The design was an antibody Fv directed at a DUF1320 domain-containing protein from an Ignavibacteria bacterium. Structures and outcomes alike were computed rather than measured, with binding effects predicted from modelled interfaces.

Target sequence: MYSSREDFDKVINNDDLAALTGEQGDESLFAAIESADSIIDGYLSSVCTVLPLVNVPPVIRQLSIDIGLYNLHTRVQFKDIPEWVSKKYDNAIKMLRSISKGELILPGIIPEERLSKIIIGSDEKRTFK

Starting design: VH: EVQLQQSGAELVRPGASVKLSCTASGFTITNHLIHWVKQRPEQGLEWIGRIFHKYGITEYDPSFQGKATITADTSSNTAYLELSSLTSEDTAVYYCTRRKKDQGDAMGYWGQGTSVTVSS VL: DIQMTQSPASLSASVGETVTITCRASGNIGNFLAWYQQKQGKSPQLLVYNAKNLADGVPSRFSGSGSGTQYSLKINSLQPEDFGSYYCQHFYWSPGYTFGGGTKLEVK

Predicted complex (target, then binder):
């Protein structure tokens, strides 16, 4: 998982978190995070050779939190999601689209296509008759 | 029917390790948070930690960090608690627990407990 | 880390009496609180979840109340089977969960 219960405790008070997790407790939180991480991995699949990430960049952790919090709100309150939650979700998706297109490059994430191009170039330099 | 069946009593020496088991019936143990709880003789309950194997989550109370190791195995439908470097303070009954549907995180299902006695 | 202070540590009462056990949290726990009963030689059993909701099969003479940092378990008209130990537990992650110290409810 790219984020934790502790990460959520820093962004939402205990009463609001209780209302969002409801009768299912932390299992519903972890399901919301897993769904968020699945979305993130979907976008990263075009630029990352190893998923899920082992070393989670702080920006990816923040995306997991932002999307997970949105998922919690859609689960229990479908009529009113706070504007700041929706805005963070929208911004997270925009950033993921930029990453998937190669327009934003994260440290430690090497696009598969770039890796293949590097390998092909090395073979050409070493190959001769 | 949801049940948690724990392994039998252990008599162990100081400095040794012990591995306790908790086998689920009526559900897939790796799809749920499984907690471990310690109860020393004539004392209260202490939360040790939890595992959600499906998501790769293992979390401990700080006082059990380095003492307890919680694992699970899907094929045997069993969770484990390993206690290392045993001392007399580890003499206790150990429970595995799980939440019951629609009751939040409250521990609705309890194993029968495993007694661990640490003596020379 | 959130501490739980449970009182009293022991309590003597007669069948038919009404008793109240309290738990105080060192910080707001948002009704993330449960009550358990443990009879001698048995595993704990859930009585109350989310501070106020009775678990399945729990008699209506049990009730939970409270909010924020102060919580209570009330047992109306004690029955012989109600004697034993009682524990509160919070579920506000910080990190880990904490039980109260327990209350031993004894006859007379």
């Amino acid at each position: 998982m790219y984020s934790s219960r502790e990460d959520f405790d820093k962004v939402i008070n205990n009463d609001d978190l209780a209302a969002l997790t409801g009768e299912q407790g932390d299992e519903s939180l972890f399901a919301a995070i897993e769904s968020a991480d699945s979305i993130i991995d979907g976008y990263l699949s075009s630029v990352c050779t190893v998923l899920p990430l082992v070393n989670v960049p702080p920006v990816i952790r923040q995306l997991s939190i932002d999307i997970g919090l949105y998922n919690l709100h859609t689960r229990v309150q479908f009529k009113d999601i706070p504007e700041w939650v929706s805005k963070k979700y929208d911004n997270a998706i925009k950033m993921l689209r930029s990453i998937s297109k190669g327009e934003l490059i994260l440290p430690g994430i090497i696009p598969e296509e770039r890796l293949s191009k590097i390998i092909i170039g090395s073979d050409e330099k070493r190959t001769f008759k | 029917e949801v049940q948690l069946q724990q392994s039998g009593a252990e008599l162990v020496r100081p400095g040794a390790s012990v591995k306790l088991s908790c086998t689920a019936s009526g559900f897939t143990i790796t799809n749920h948070l499984i907690h471990w709880v310690k109860q020393r003789p004539e004392q209260g309950l202490e939360w040790i930690g939890r595992i959600f194997h499906k998501y790769g989550i293992t979390e401990y109370d700080p006082s059990f960090q380095g003492k307890a190791t919680i694992t699970a195995d899907t094929s045997s439908n069993t969770a484990y608690l390993e206690l290392s470097s045993l001392t007399s303070e580890d003499t206790a009954v150990y429970y595995c627990t799980r939440r019951k549907k629609d009751q939040g995180d409250a521990m609705g299902y309890w194993g029968q407990g495993t007694s661990v006695t640490v003596s020379s | 880390d959130i501490q739980m202070t449970q009182s009293p540590a022991s309590l003597s009462a007669s069948v038919g009496e009404t008793v109240t056990i309290t738990c105080r949290a060192s910080g707001n726990i948002g009704n993330f609180l449960a009550w358990y009963q443990q009879k001698q030689g048995k595993s704990p059993q859930l009585l109350v979840y989310n501070a106020k909701n009775l678990a399945d099969g729990v008699p209506s003479r049990f009730s939970g109340s409270g909010s924020g940092t102060q919580y209570s378990l009330k047992i109306n008209s004690l029955q012989p089977e109600d004697f034993g130990s009682y524990y509160c537990q919070h579920f506000y992650w910080s990190p880990g969960y904490t039980f109260g110290g327990g209350t031993k409810l004894e006859v007379k």

With residues numbered sequentially along each chain, the heavy chain sat over an acidic stretch of the target, from the Glu23–Gly25 loop into the helix bearing Asp26, Glu27 and Phe30. Heavy-chain Leu33, Phe52, Tyr55 and Ile57 gathered around target Phe30, while heavy-chain Arg50 and Arg99 formed salt bridges with target Asp26 and Glu27, respectively. The light chain rested against target Arg5, Asn14 and Ala18.

## Trial 1

Heavy-chain Tyr55Trp/Asp102Leu replaced a tyrosine lying against target Met1, Phe30 and Glu34, and an aspartate near the like-charged target Glu23. The modelled interaction became far weaker, with no reliable pose. Tryptophan may have fitted the tyrosine's site poorly, though either substitution could have been responsible.

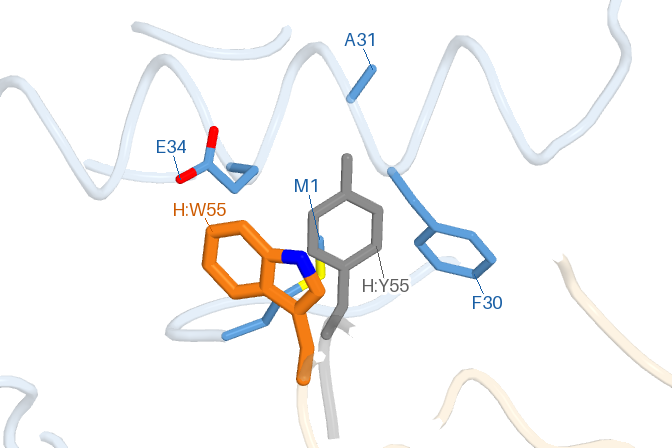
Heavy-chain Tyr55Trp, overlaid on the earlier pose beside target Met1, Phe30 and Glu34, with the old side chain gray, the new one orange and target residues blue. In every panel, a dashed line is a polar contact in that particular model; the text counts only contacts that most of the models share.

## Trial 2

Heavy-chain Asp102Gln/Asp105His removed two negative charges, near target Glu23 and Asp26 respectively. Asp105 also touched target Gly25 and hydrogen-bonded to the Asp26 backbone. Predicted affinity was far lower, and the Fv could not be placed with confidence. That hydrogen bond may have mattered more than relieving repulsion.

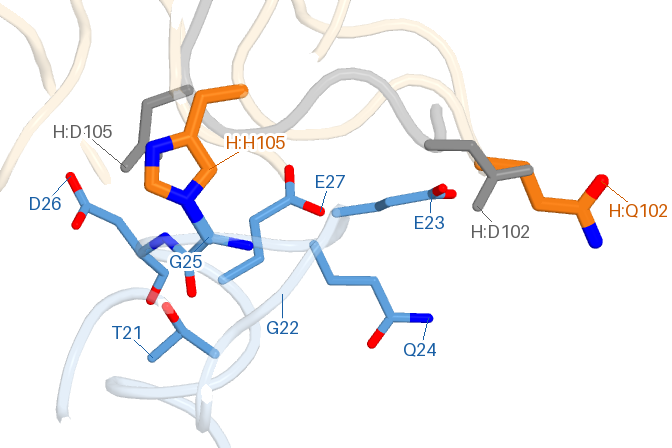
Heavy-chain Asp102Gln/Asp105His beside target Thr21 through Glu27.

## Trial 3

Heavy-chain Arg50Asn was paired with light-chain Trp93Asp. The arginine had bridged to target Asp26 and touched Phe30, and the tryptophan had lain against target Arg5. By the model, this variant was far less likely to bind, and its orientation was uncertain. A possible new charge pair with Arg5 apparently could not replace the original salt bridge and aromatic packing.

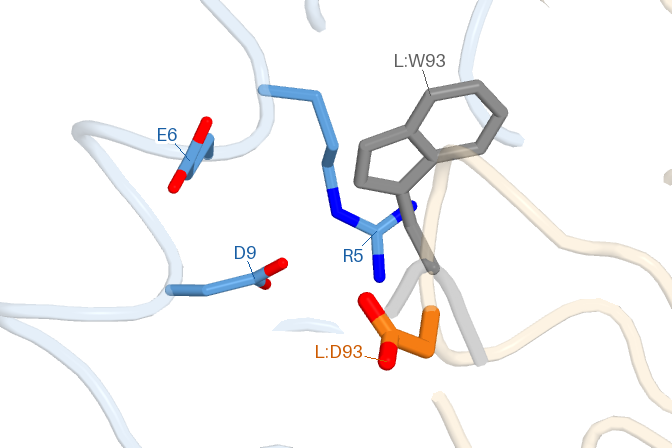
Light-chain Trp93Asp, overlaid on the earlier pose near target Arg5, Glu6 and Asp9.

## Trial 4

Heavy-chain Tyr55Pro removed the ring covering target Met1, Phe30 and Glu34, while light-chain Phe32Tyr added a hydroxyl to the ring against target Ala18. The pair was computed to be unfavorable and gave no dependable pose. Proline offers less surface and constrains the backbone, which may have hurt, but its effect was not isolated.

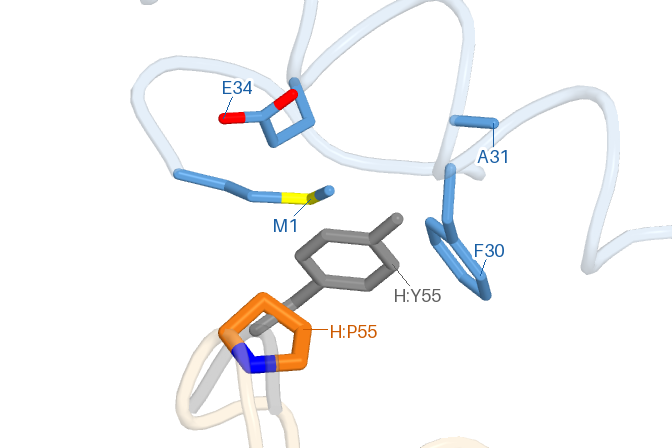
Heavy-chain Tyr55Pro, overlaid on the earlier pose near target Met1, Phe30 and Glu34.

## Trial 5

Heavy-chain Leu33Lys/Asp105Lys brought positive charges to the acidic patch. Leu33 had packed against target Asp26, Glu27 and Phe30, with a backbone hydrogen bond to Glu27, and Asp105 had held the target's Asp26 backbone. The variant scored far below the running best, without a settled placement. Close fit probably counted for more here than opposite charge.

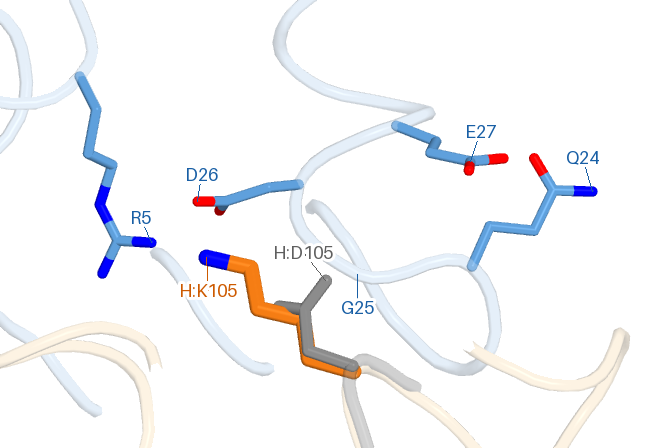
Heavy-chain Asp105Lys, overlaid on the earlier pose near target Gln24 through Glu27.

## Trial 6

Heavy-chain Phe52Tyr/Ile57Phe enlarged two neighbors of target Phe30, the first also touching target Glu27 and the second target Met1. Predicted affinity fell, and no trustworthy pose emerged. The cluster around Phe30 may have had little room for extra bulk.

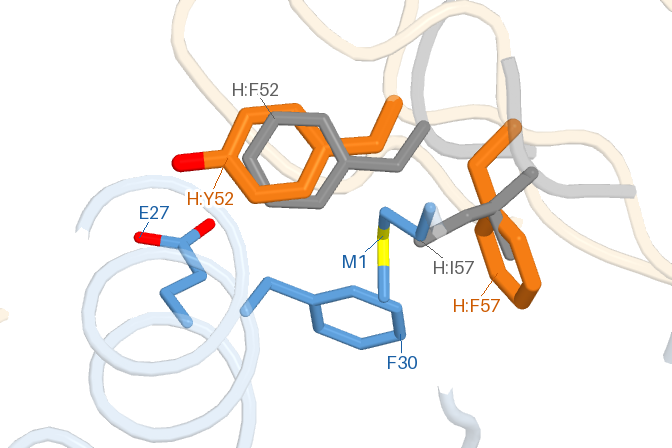
Heavy-chain Phe52Tyr/Ile57Phe beside target Met1, Glu27 and Phe30.

## Trial 7

Heavy-chain Ile57Val trimmed the side chain against target Met1 and Phe30, and light-chain Tyr92Arg replaced the ring against target Asn14. The modelled interaction got stronger, making this the running best. Both new residues kept their predecessors' contacts, and heavy-chain His32 gained packing against target Glu27. Arginine may have suited the acidic target, although no new salt bridge appeared and valine could also have contributed.

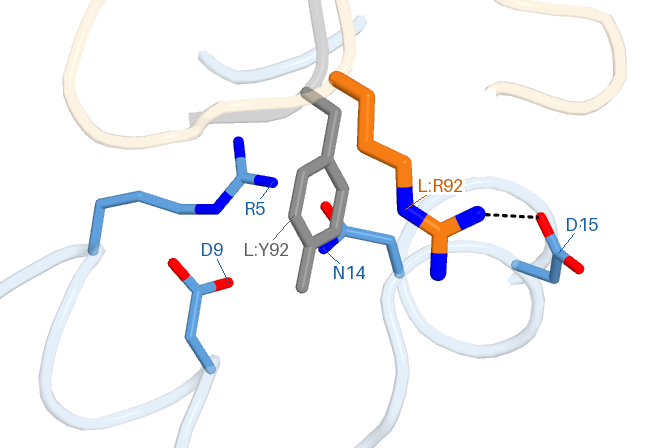
Light-chain Tyr92Arg near target Arg5, Asp9, Asn14 and Asp15.

## Trial 8

Heavy-chain Leu33Arg/Asp102His changed the leucine against target Asp26, Glu27 and Phe30, and an aspartate that now only grazed target Glu23. The computed effect was strongly unfavorable, leaving the pose unresolved. Like lysine before it, arginine may have been too long and polar for the leucine's site, though neither was tested alone.

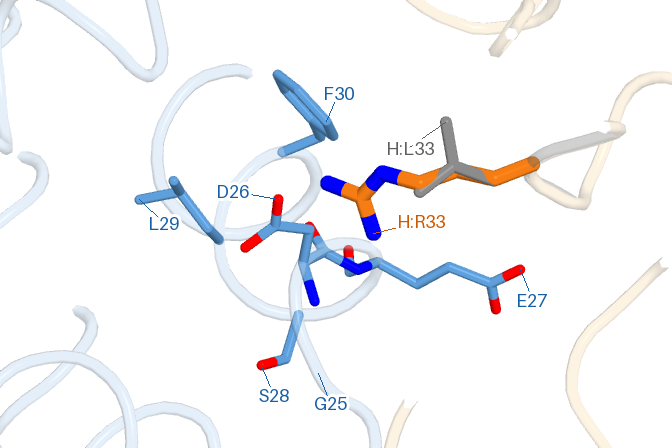
Heavy-chain Leu33Arg, overlaid on the earlier pose beside target Gly25 through Phe30.

## Trial 9

Heavy-chain Phe52Asn/Asp105Tyr exchanged the ring against target Glu27 and Phe30 for a small amide, and the aspartate at target Gly25 and Asp26 for a ring. Binding became far less likely in the model, which found no convincing placement. Lost nonpolar packing and a lost hydrogen bond to the target backbone were both plausible causes.

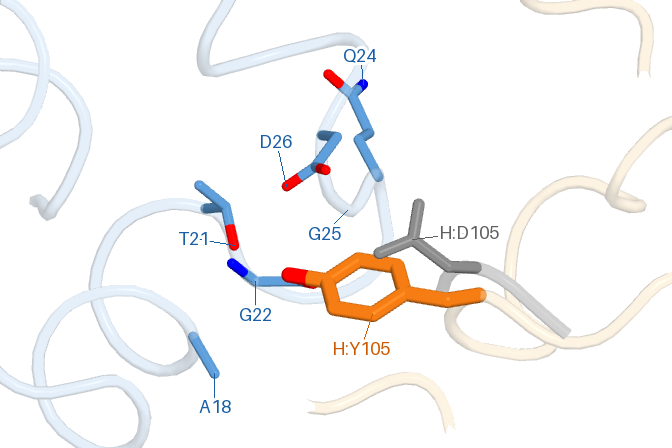
Heavy-chain Asp105Tyr, overlaid on the earlier pose near target Gln24, Gly25 and Asp26.

## Trial 10

Heavy-chain Val57Phe/Asp105Tyr put aromatic rings in place of the valine touching target Met1 and Phe30 and the aspartate bonded to the target's Asp26 backbone. Predicted affinity dropped steeply, with no reliable pose. Each ring had already appeared in a poorer variant, suggesting, without proving, that these sites preferred compact residues.

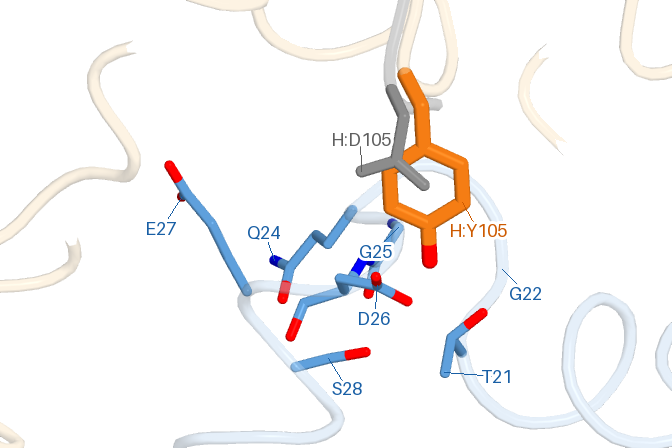
Heavy-chain Asp105Tyr, overlaid on the earlier pose near target Gln24 through Ser28.

## Trial 11

Heavy-chain His32Asn replaced a residue that packed against and hydrogen-bonded to target Glu27, while light-chain Arg92Tyr restored the original neighbor of target Asn14. This scored far below the running best, and the pose became uncertain. Since the starting design had docked with that tyrosine, losing the histidine's hold on Glu27 may have added to any cost of the reversion.

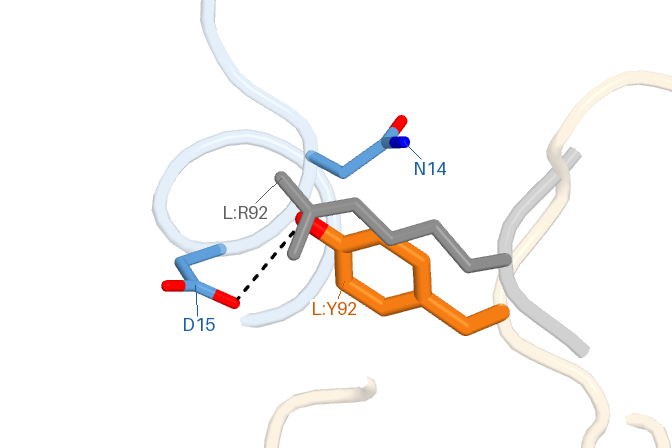
Light-chain Arg92Tyr beside target Asn14 and Asp15.

## Trial 12

Heavy-chain Lys100Gly/Gln103Thr altered two CDR-H3 residues: the lysine had no consistent target contact, and the glutamine only brushed target Glu23. The modelled interaction became far stronger, and the variant took over as the running best.

Neither new residue added a contact. Elsewhere, heavy-chain Asp105 gained packing against target Asp26, light-chain Trp93 reached target Glu6, and light-chain Phe91 formed a backbone hydrogen bond with target Arg5. Heavy-chain Arg99 lost its hydrogen bonds to the backbone of target Glu23 and Gln24. The smaller side chains may have let the loop settle differently, reseating both chains.

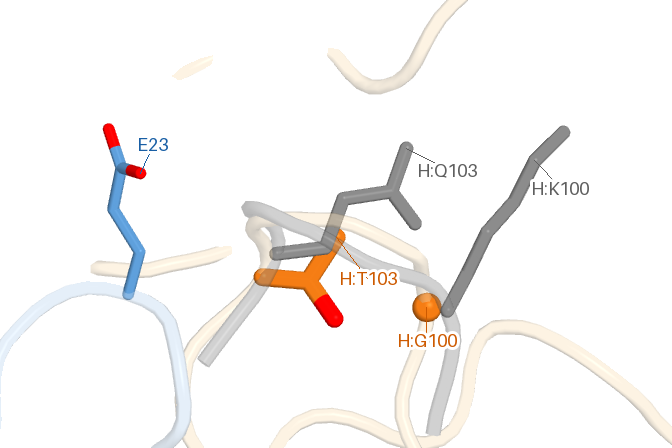
Heavy-chain Lys100Gly/Gln103Thr with target Glu23.

## Trial 13

Heavy-chain Thr58Ile changed a position with no lasting target contact, and light-chain Phe32Ile replaced a ring that by then touched target Asn14 and Ala18. Predicted affinity rose, so both were carried forward. Heavy-chain Ile58 also stayed clear of the target. Light-chain Ile32 kept only the Ala18 contact, while light-chain Ile29 gained a backbone hydrogen bond with target Asn14. Removing the ring perhaps let CDR-L1 approach more closely, although the two effects were not separated.

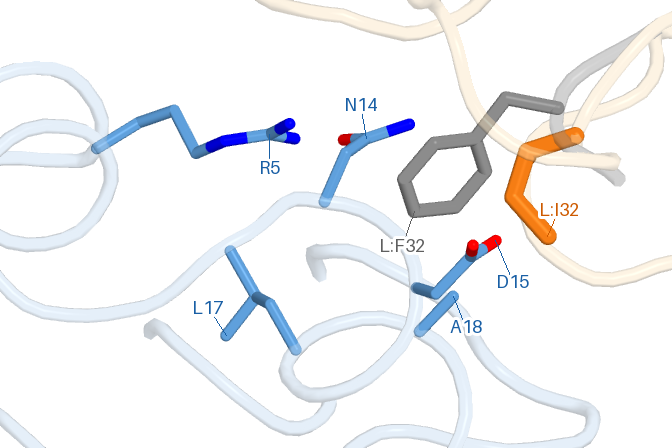
Light-chain Phe32Ile near target Asn14, Asp15, Leu17 and Ala18.

## Trial 14

Heavy-chain Asp102Pro removed the like charge resting against target Glu23, and light-chain Arg92Trp replaced the arginine against target Asn14. The pair was computed to be unfavorable, and the running best stood. Both new residues kept the packing, but hydrogen bonds to target Arg5 from light-chain Tyr97 and the light-chain Phe91 backbone disappeared. The bulky indole may have displaced CDR-L3, or proline may have reshaped CDR-H3.

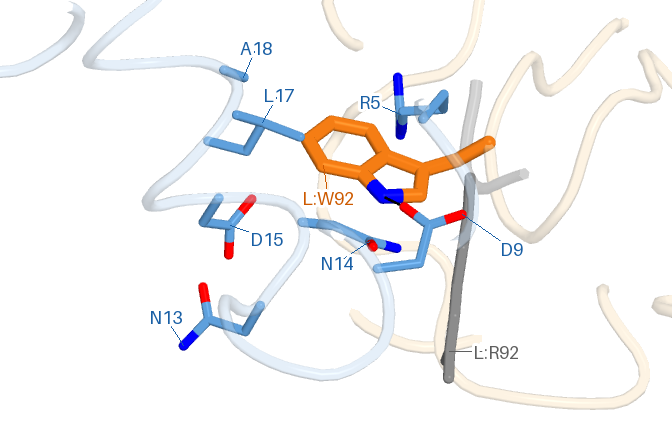
Light-chain Arg92Trp near target Arg5, Asp9, Asn14 and Asp15.

## The resulting design

The best design overall came from trial 13 and carried heavy-chain Ile57Val/Thr58Ile/Lys100Gly/Gln103Thr with light-chain Phe32Ile/Tyr92Arg. Its interface was confidently modelled, and its predicted affinity was far higher than at the start.

Final design: VH: EVQLQQSGAELVRPGASVKLSCTASGFTITNHLIHWVKQRPEQGLEWIGRIFHKYGVIEYDPSFQGKATITADTSSNTAYLELSSLTSEDTAVYYCTRRGKDTGDAMGYWGQGTSVTVSS VL: DIQMTQSPASLSASVGETVTITCRASGNIGNILAWYQQKQGKSPQLLVYNAKNLADGVPSRFSGSGSGTQYSLKINSLQPEDFGSYYCQHFRWSPGYTFGGGTKLEVK

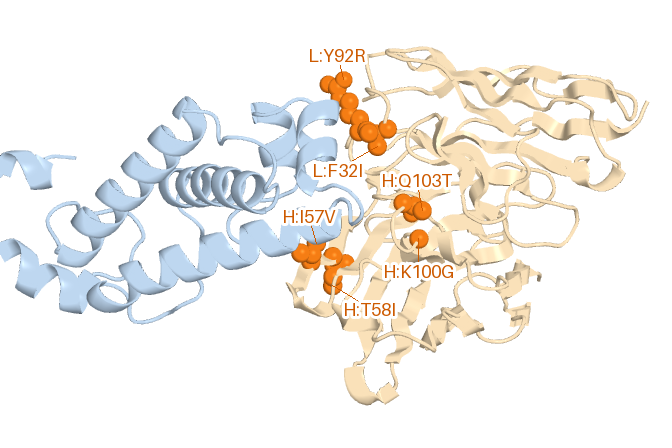
The whole final complex, with the target pale blue, the binder pale orange and side chains differing from the start as orange spheres.

## What the predictions favored

Because substitutions came in pairs, single-position preferences remained inferences. Around target Phe30, the predictions favored a close-fitting, largely nonpolar cluster: heavy-chain Leu33, aromatic Phe52 and Tyr55, and a compact valine at 57. Target Asp26 and Glu27 were held by salt bridges from heavy-chain Arg50 and Arg99, supported by hydrogen bonds from His32 and Asp105. Smaller residues at heavy-chain 100 and 103 accompanied the largest predicted gain.

On the light chain, the favored arrangement placed aliphatic Ile32 against target Ala18, Arg92 against target Asn14 and Trp93 over target Arg5 and Glu6, with hydrogen bonds to Arg5 from Tyr97 and the Phe91 backbone.

The predictions argued against extra bulk around target Phe30, positive charge at heavy-chain 33, and aromatic rings at light-chain 92. They also discouraged replacing heavy-chain Asp102 or Asp105 merely because they faced acidic residues: every variant that changed either had lower predicted affinity.